The binder covers a stretch of β-sheet on a DUF4352 domain-containing protein from Nocardiopsaceae. This surface offers a strand open to backbone pairing and, beside it, a hydrophobic patch bordered by arginines.

Target sequence: MPRVAITVTPITRDGVTGAAEADGDPANNHSVANTGRVFVEVRNASGTTAHDVTFVTQQTVDGQAVGDRTKSIPFGETHRFGSFPVSVYGRELHVDVAHADLKLRAFSY

Starting minibinder, 84 residues: SNKERQEPFFLAPGKTATVTLDIDLGGAGKYNLEAEGDKASAEKAFKAAKEVVEKVENFSKLSEEERLVLFVEIMEKVEEALAQ

Predicted starting complex, target first:
Amino acid sequence: MPRVAITVTPITRDGVTGAAEADGDPANNHSVANTGRVFVEVRNASGTTAHDVTFVTQQTVDGQAVGDRTKSIPFGETHRFGSFPVSVYGRELHVDVAHADLKLRAFSY
Amino acid sequence: SNKERQEPFFLAPGKTATVTLDIDLGGAGKYNLEAEGDKASAEKAFKAAKEVVEKVENFSKLSEEERLVLFVEIMEKVEEALAQ
């Protein structure tokens, strides 16, 4: 099944309007168009349970896979992650979520 | 200020150093910054991010939109520092 794309909303120091969260889809996971100037906001809507988000690397170094970046998001917390170098994550950033309680937004700056 | 800083483990050569800057904005969220490069580059990124954060006088008054804009400023200052 294809990954569910997250809309990338442009943001500046003047702020943003109209950016809606996407529900995490742990069956299909997500993609974000990645210019190298993108960040991802992850909110854990659970009241009780931490859930993992993973930023999947798509490059190798010296013939070895670069390890994925998995972060635990405590319940009720919002974390912001960036930047995502294209050399490491590719032009399509892959974001895996452990649970639909993770709510995602993506911004370019 | 950030109380936790760990040297990341990454592949050599061309190591990617990850600097995690945890900014607690009243329990509402954290900022996780990553810098690609060696340890010196990671330290430059951390210093630049910390300087932006230290200018914020009242985290409890920041709206969610203002927190997003703060992160944009942090990332832009990190980029400026690393371009030097």

All structures and binding outcomes here are computed predictions, not experimental measurements.

Initially, the binder's third strand and the preceding loop pair with target Thr78, Arg80 and Gly82, while its second helix lies across target Ile11, Phe39, Phe107 and Tyr109. Each variant is made from the best design so far, called the template, and compared with it. Only improvements are carried forward.

Following Tyr31→Gly, the binder is predicted to bind more weakly. The third-strand tyrosine rests against target Arg80, which glycine scarcely reaches, and binder Glu64 moves its salt bridge from target Arg80 to Arg105. Lost packing and a more flexible strand are plausible causes.

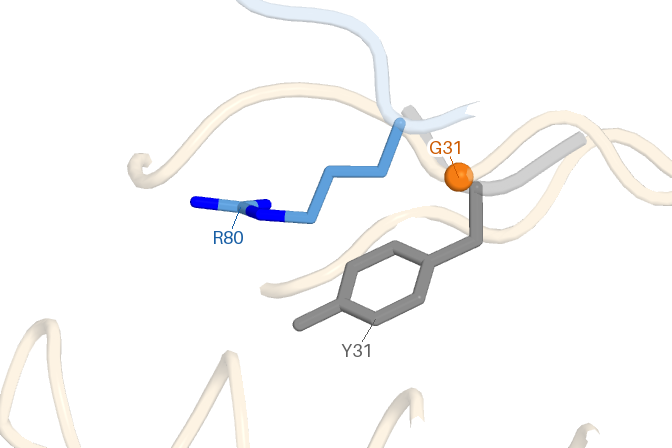
Tyr31→Gly beside target Arg80, with the old side chain in gray, the new in orange and target residues in blue. The close-ups each come from a single predicted structure, whose polar contacts are dashed; the text follows the consensus of the predictions, so the two can differ.

The Val72→Ala variant is modelled as neither stronger nor weaker than the template. On the second helix, valine touches target Ile11, Phe39 and Tyr109, whereas alanine keeps only Ile11. A new salt bridge between binder Glu76 and target Arg37 may offset the loss.

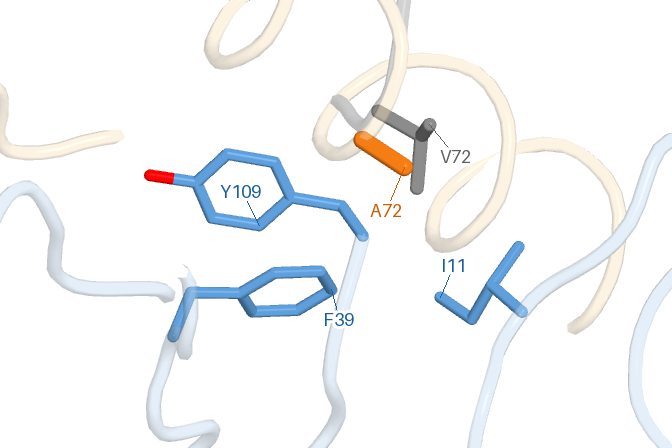
Val72→Ala with target Ile11, Phe39 and Tyr109.

For this binder, Phe9→Glu + Leu11→Glu is computed to be roughly neutral. Neither first-strand position holds a lasting target contact before or after, which probably explains why charges can replace hydrophobic side chains in this pose.

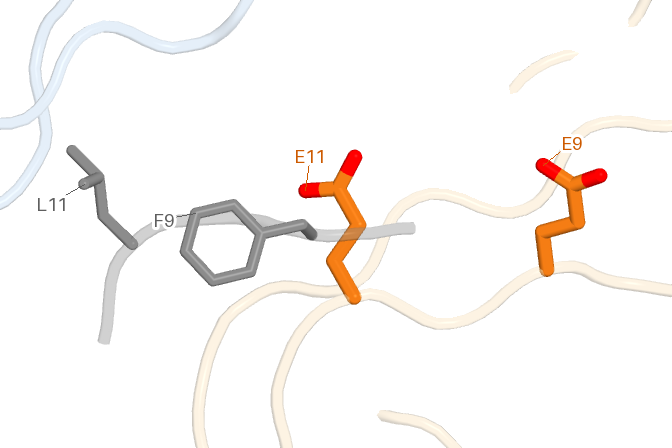
Phe9→Glu + Leu11→Glu, with the old binder superimposed on the new pose.

After Leu11→Tyr + Met75→Lys, predicted binding is far weaker. In the template, binder Met75 lies against target Gly82 and Tyr109, while Leu11 is outside the interface. The variant cannot be placed reliably on the target. Burying a lysine charge in place of methionine could be responsible, but the replacements are not tested separately.

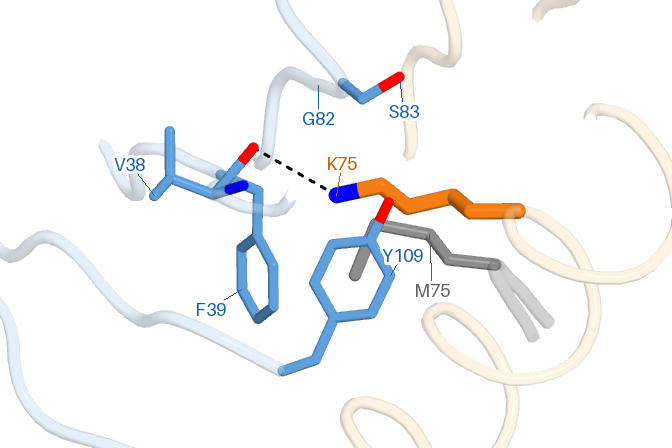
Met75→Lys with target Phe39, Gly82 and Tyr109.

The Lys30→Tyr variant is expected to bind about as well as the template. Either loop residue leans on target His79 and forms backbone hydrogen bonds with Thr78 and Arg80. Such bonds need no particular side chain, which may explain the tolerance.

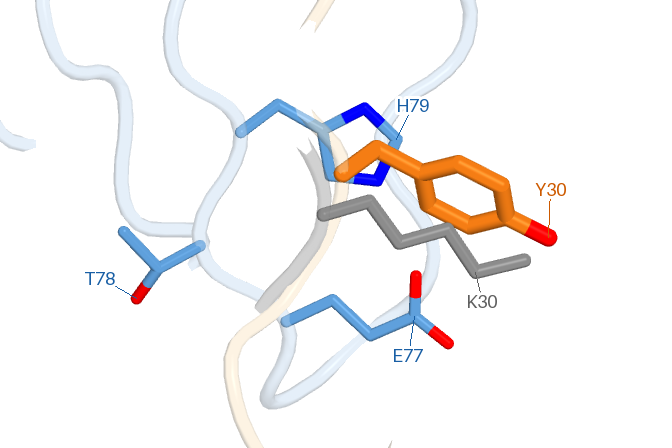
Lys30→Tyr with target Glu77, Thr78 and His79.

Glu34→Arg + Glu79→Leu hinders binding in the model. On the binder's third strand, position 34 trades a salt bridge with target Arg69 for an encounter between like charges. On its helix, Leu79 touches target Arg37 and Tyr109 but lacks the glutamate's salt bridge and hydrogen bond to them. Either loss of charge complementarity could contribute.

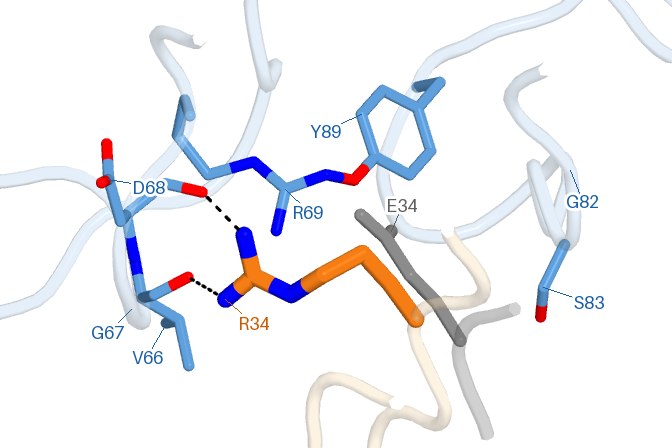
Glu34→Arg with target Arg69, Gly82 and Ser83.

With Tyr31→Trp + Leu33→Phe, the binder is predicted to hold the target more weakly. Both sit on the third strand, where tryptophan adds target Phe39 to the existing Arg80 contact and position 33 still only grazes target Gly82. Binder Glu64 again leaves target Arg80 for Arg105, and the helix loses packing on target Ile11 and Phe81, suggesting that the larger rings disturb their neighbours.

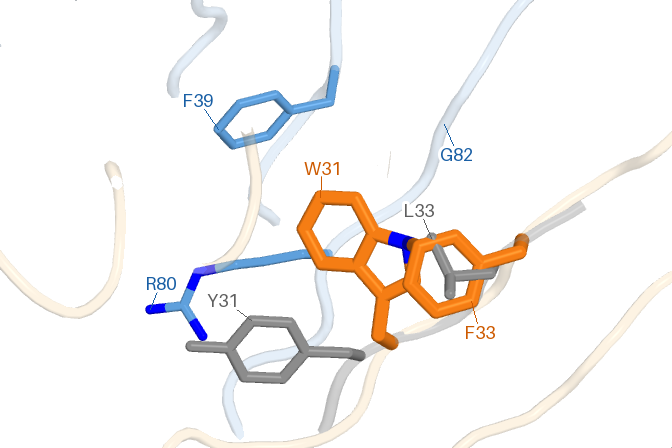
Tyr31→Trp + Leu33→Phe with target Phe39, Arg80 and Gly82.

The Glu36→Asp + Val72→Ile variant is modelled as a weaker binder than the template. Aspartate on the third strand retains target Pro85 and Ser87, and isoleucine on the helix retains target Ile11, Phe39 and Tyr109. These preserved contacts do not explain the decline.

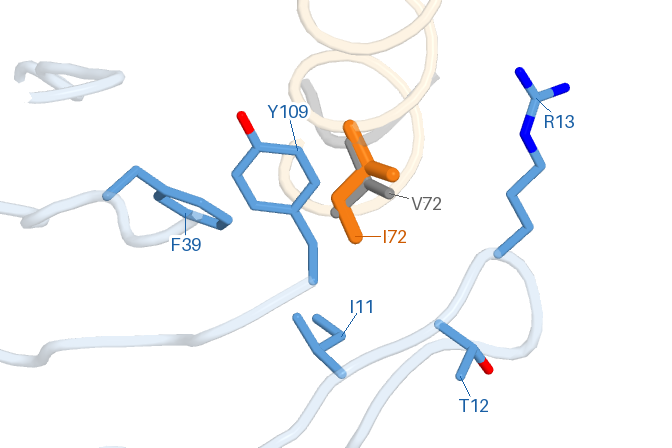
Val72→Ile with target Ile11, Phe39 and Tyr109.

For this binder, Arg67→Asn is computed to hinder binding. Either helix residue only brushes target Arg80, so the effect may be indirect. Binder Glu64 switches from target Arg80 to Arg105, as it does in both variants that replace Tyr31.

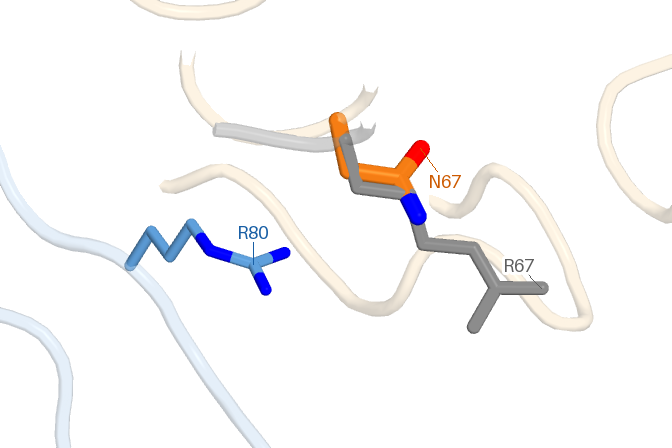
Arg67→Asn near target Arg80.

Following Pro13→Leu + Leu68→Phe, expected affinity falls. The new loop leucine reaches target Val66, and phenylalanine on the helix adds target Val16 to its predecessor's contacts. However, binder Phe71 loses target Arg80 and Phe81, and binder Val72 loses target Phe39. The ring may unseat the helix, although this pair cannot establish that.

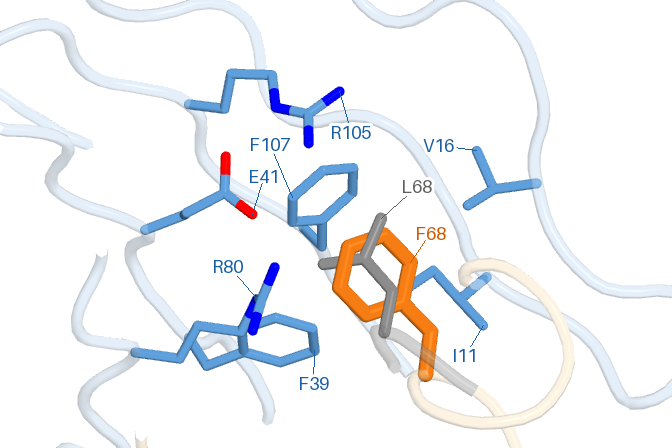
Leu68→Phe with target Ile11, Val16, Phe39, Arg80 and Phe107.

The Pro8→Met + Ser41→Leu variant is predicted to be a far stronger binder and becomes the template. Neither original residue has a steady target contact. Afterwards, Met8 only skims target Gly82, and Leu41, on the first helix, stays outside the interface.

The pose shifts, however. Binder Lys30 releases target Thr78, His79 and Arg80, and the binder's N-terminal strand moves in: Ser1 meets target Gly76, Lys3 meets target Glu77, and Glu4 forms a salt bridge with target Arg80. Proline lacks a backbone NH and interrupts strand pairing, so its removal may free this strand to join the target's sheet. A contribution from Leu41 cannot be excluded.

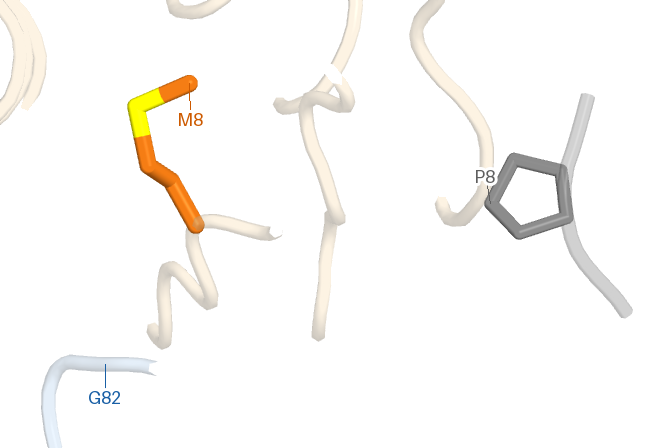
Pro8→Met near target Gly82, with the old binder superimposed on the new pose.

Lys39→Glu hinders predicted binding. Neither residue at this first-helix position engages the target steadily, yet binder Ser1 and Leu11 lose their packing on target Gly76 and Pro85, respectively. How the charge reversal produces this is unclear.

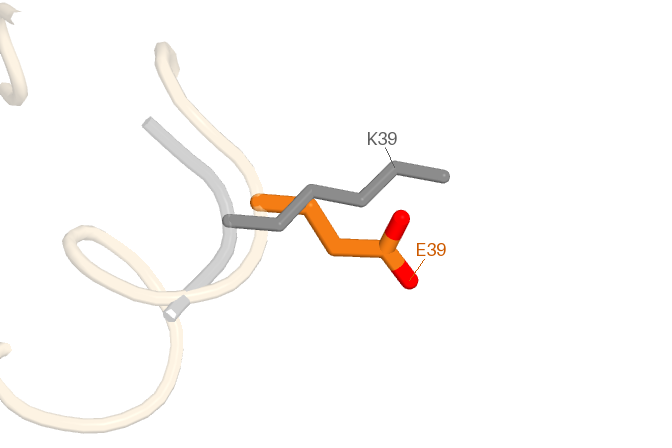
Lys39→Glu on the binder.

After Gln6→Trp, the binder is modelled to bind more strongly, and the replacement joins the template. Both first-strand residues lie against target Arg80, but an indole offers arginine a broader face and possibly a cation–π interaction. Binder Phe9 also moves from target Phe81 to Pro85, and binder Glu65 gains contact with target Val16.

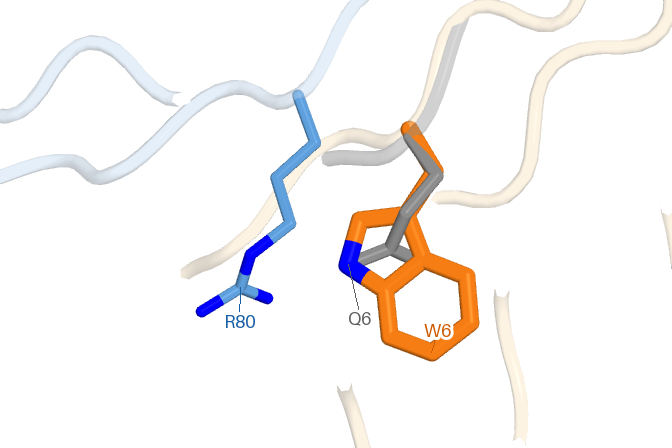
Gln6→Trp beside target Arg80.

The Glu64→Leu variant is computed to be about level with the template. This helix glutamate now forms a salt bridge with target Arg105 but also lies near target Glu41. Leucine hardly reaches either, so losing an attraction and a repulsion together may leave little net change.

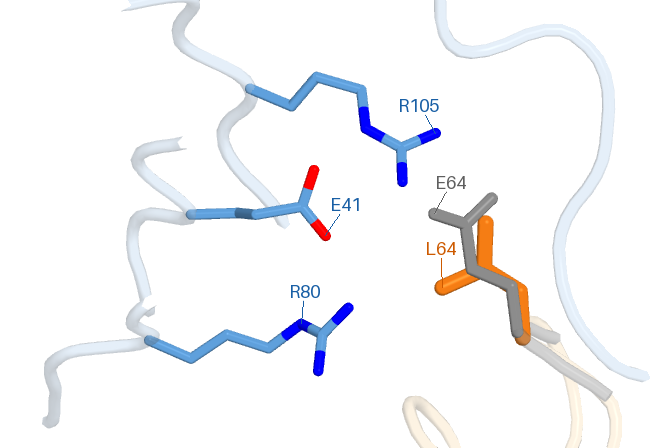
Glu64→Leu with target Glu41, Arg80 and Arg105.

For this binder, Glu4→Ile is predicted to hinder binding severely. The first strand loses its salt bridge to target Arg80, and isoleucine makes only glancing contact with that residue and Thr78. With little else changed, the charge pair appears central to this pose.

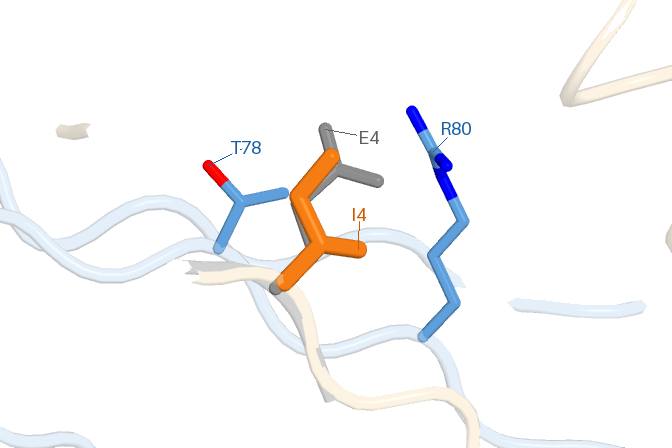
Glu4→Ile with target Thr78 and Arg80.

Following Leu68→Phe alone, modelled binding is weaker. Leucine fits against target Phe39, Arg80 and Phe107, and phenylalanine additionally reaches Ile11 and Val16. Meanwhile binder Val72 again loses target Phe39, and binder Glu76 loses target Tyr109. Both variants carrying this ring suggest that it is too bulky for the helix to settle properly.

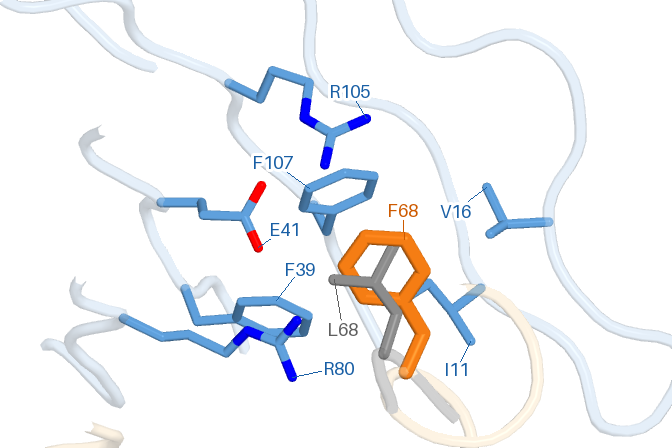
Leu68→Phe among target Ile11, Val16, Phe39, Arg80 and Phe107.

The Phe71→Arg variant is expected to be neither stronger nor weaker than the template. Arginine preserves this helix position's packing on target Phe39 and Arg80 and adds hydrogen bonds to the backbone of Arg80 and Gly82. The cost of burying a charge, and binder Met75's lost contact with target Gly82, may cancel that gain.

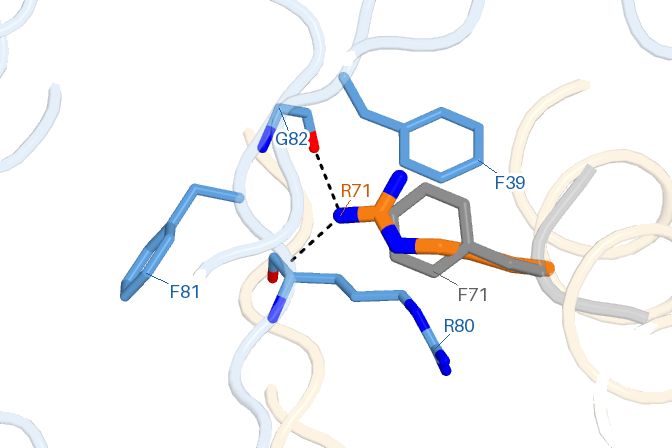
Phe71→Arg with target Phe39, Arg80, Phe81 and Gly82.

Val69→Ala is essentially neutral for predicted binding. The helix valine only brushes target Ile11, Thr12 and Gly15, while alanine settles against target Arg13. This position seems peripheral enough to accept either.

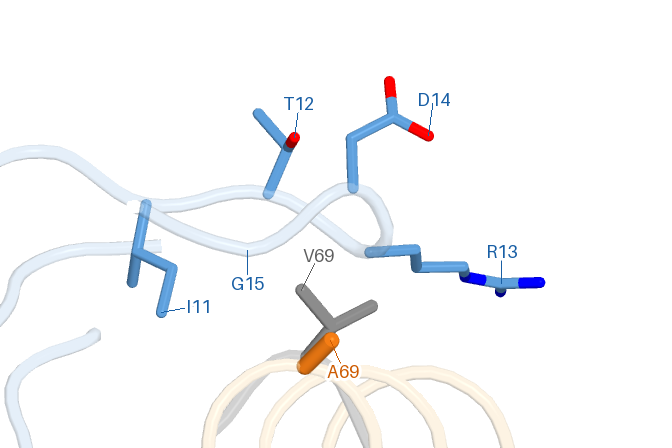
Val69→Ala with target Ile11, Thr12, Arg13 and Gly15.

The best design overall carries Pro8→Met + Ser41→Leu + Gln6→Trp. Its interface is modelled with confidence, and it is predicted to bind far more strongly than the starting design.

Final sequence: SNKERWEMFFLAPGKTATVTLDIDLGGAGKYNLEAEGDKALAEKAFKAAKEVVEKVENFSKLSEEERLVLFVEIMEKVEEALAQ

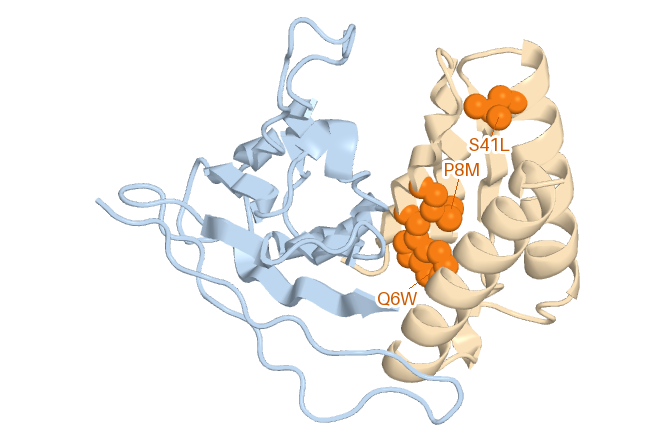
The final complex, with the target in pale blue, the binder in pale orange and side chains that differ from the start as orange spheres.

Against this target, the predictions favor a proline-free strand whose backbone, at binder positions 3, 5, 7 and 9, pairs with target Thr78, Arg80 and Gly82. The clearest side-chain preferences surround target Arg80: an acidic partner at binder position 4 and a broad aromatic face at position 6. Met8 and Leu41 are best kept together, since their effects are unseparated.

On the helix, binder Leu68, Phe71, Val72 and Met75 cover the target's hydrophobic patch, while binder Glu76 and Glu79 pair with target Arg37. Position 68 favors leucine over phenylalanine, whereas 64, 69 and 71 tolerate the replacements tried. The predictions argue against removing the charge at 4 or reversing it at 39 and, less certainly because the evidence comes from paired replacements in the earlier pose, against lysine at 75 or leucine at 79.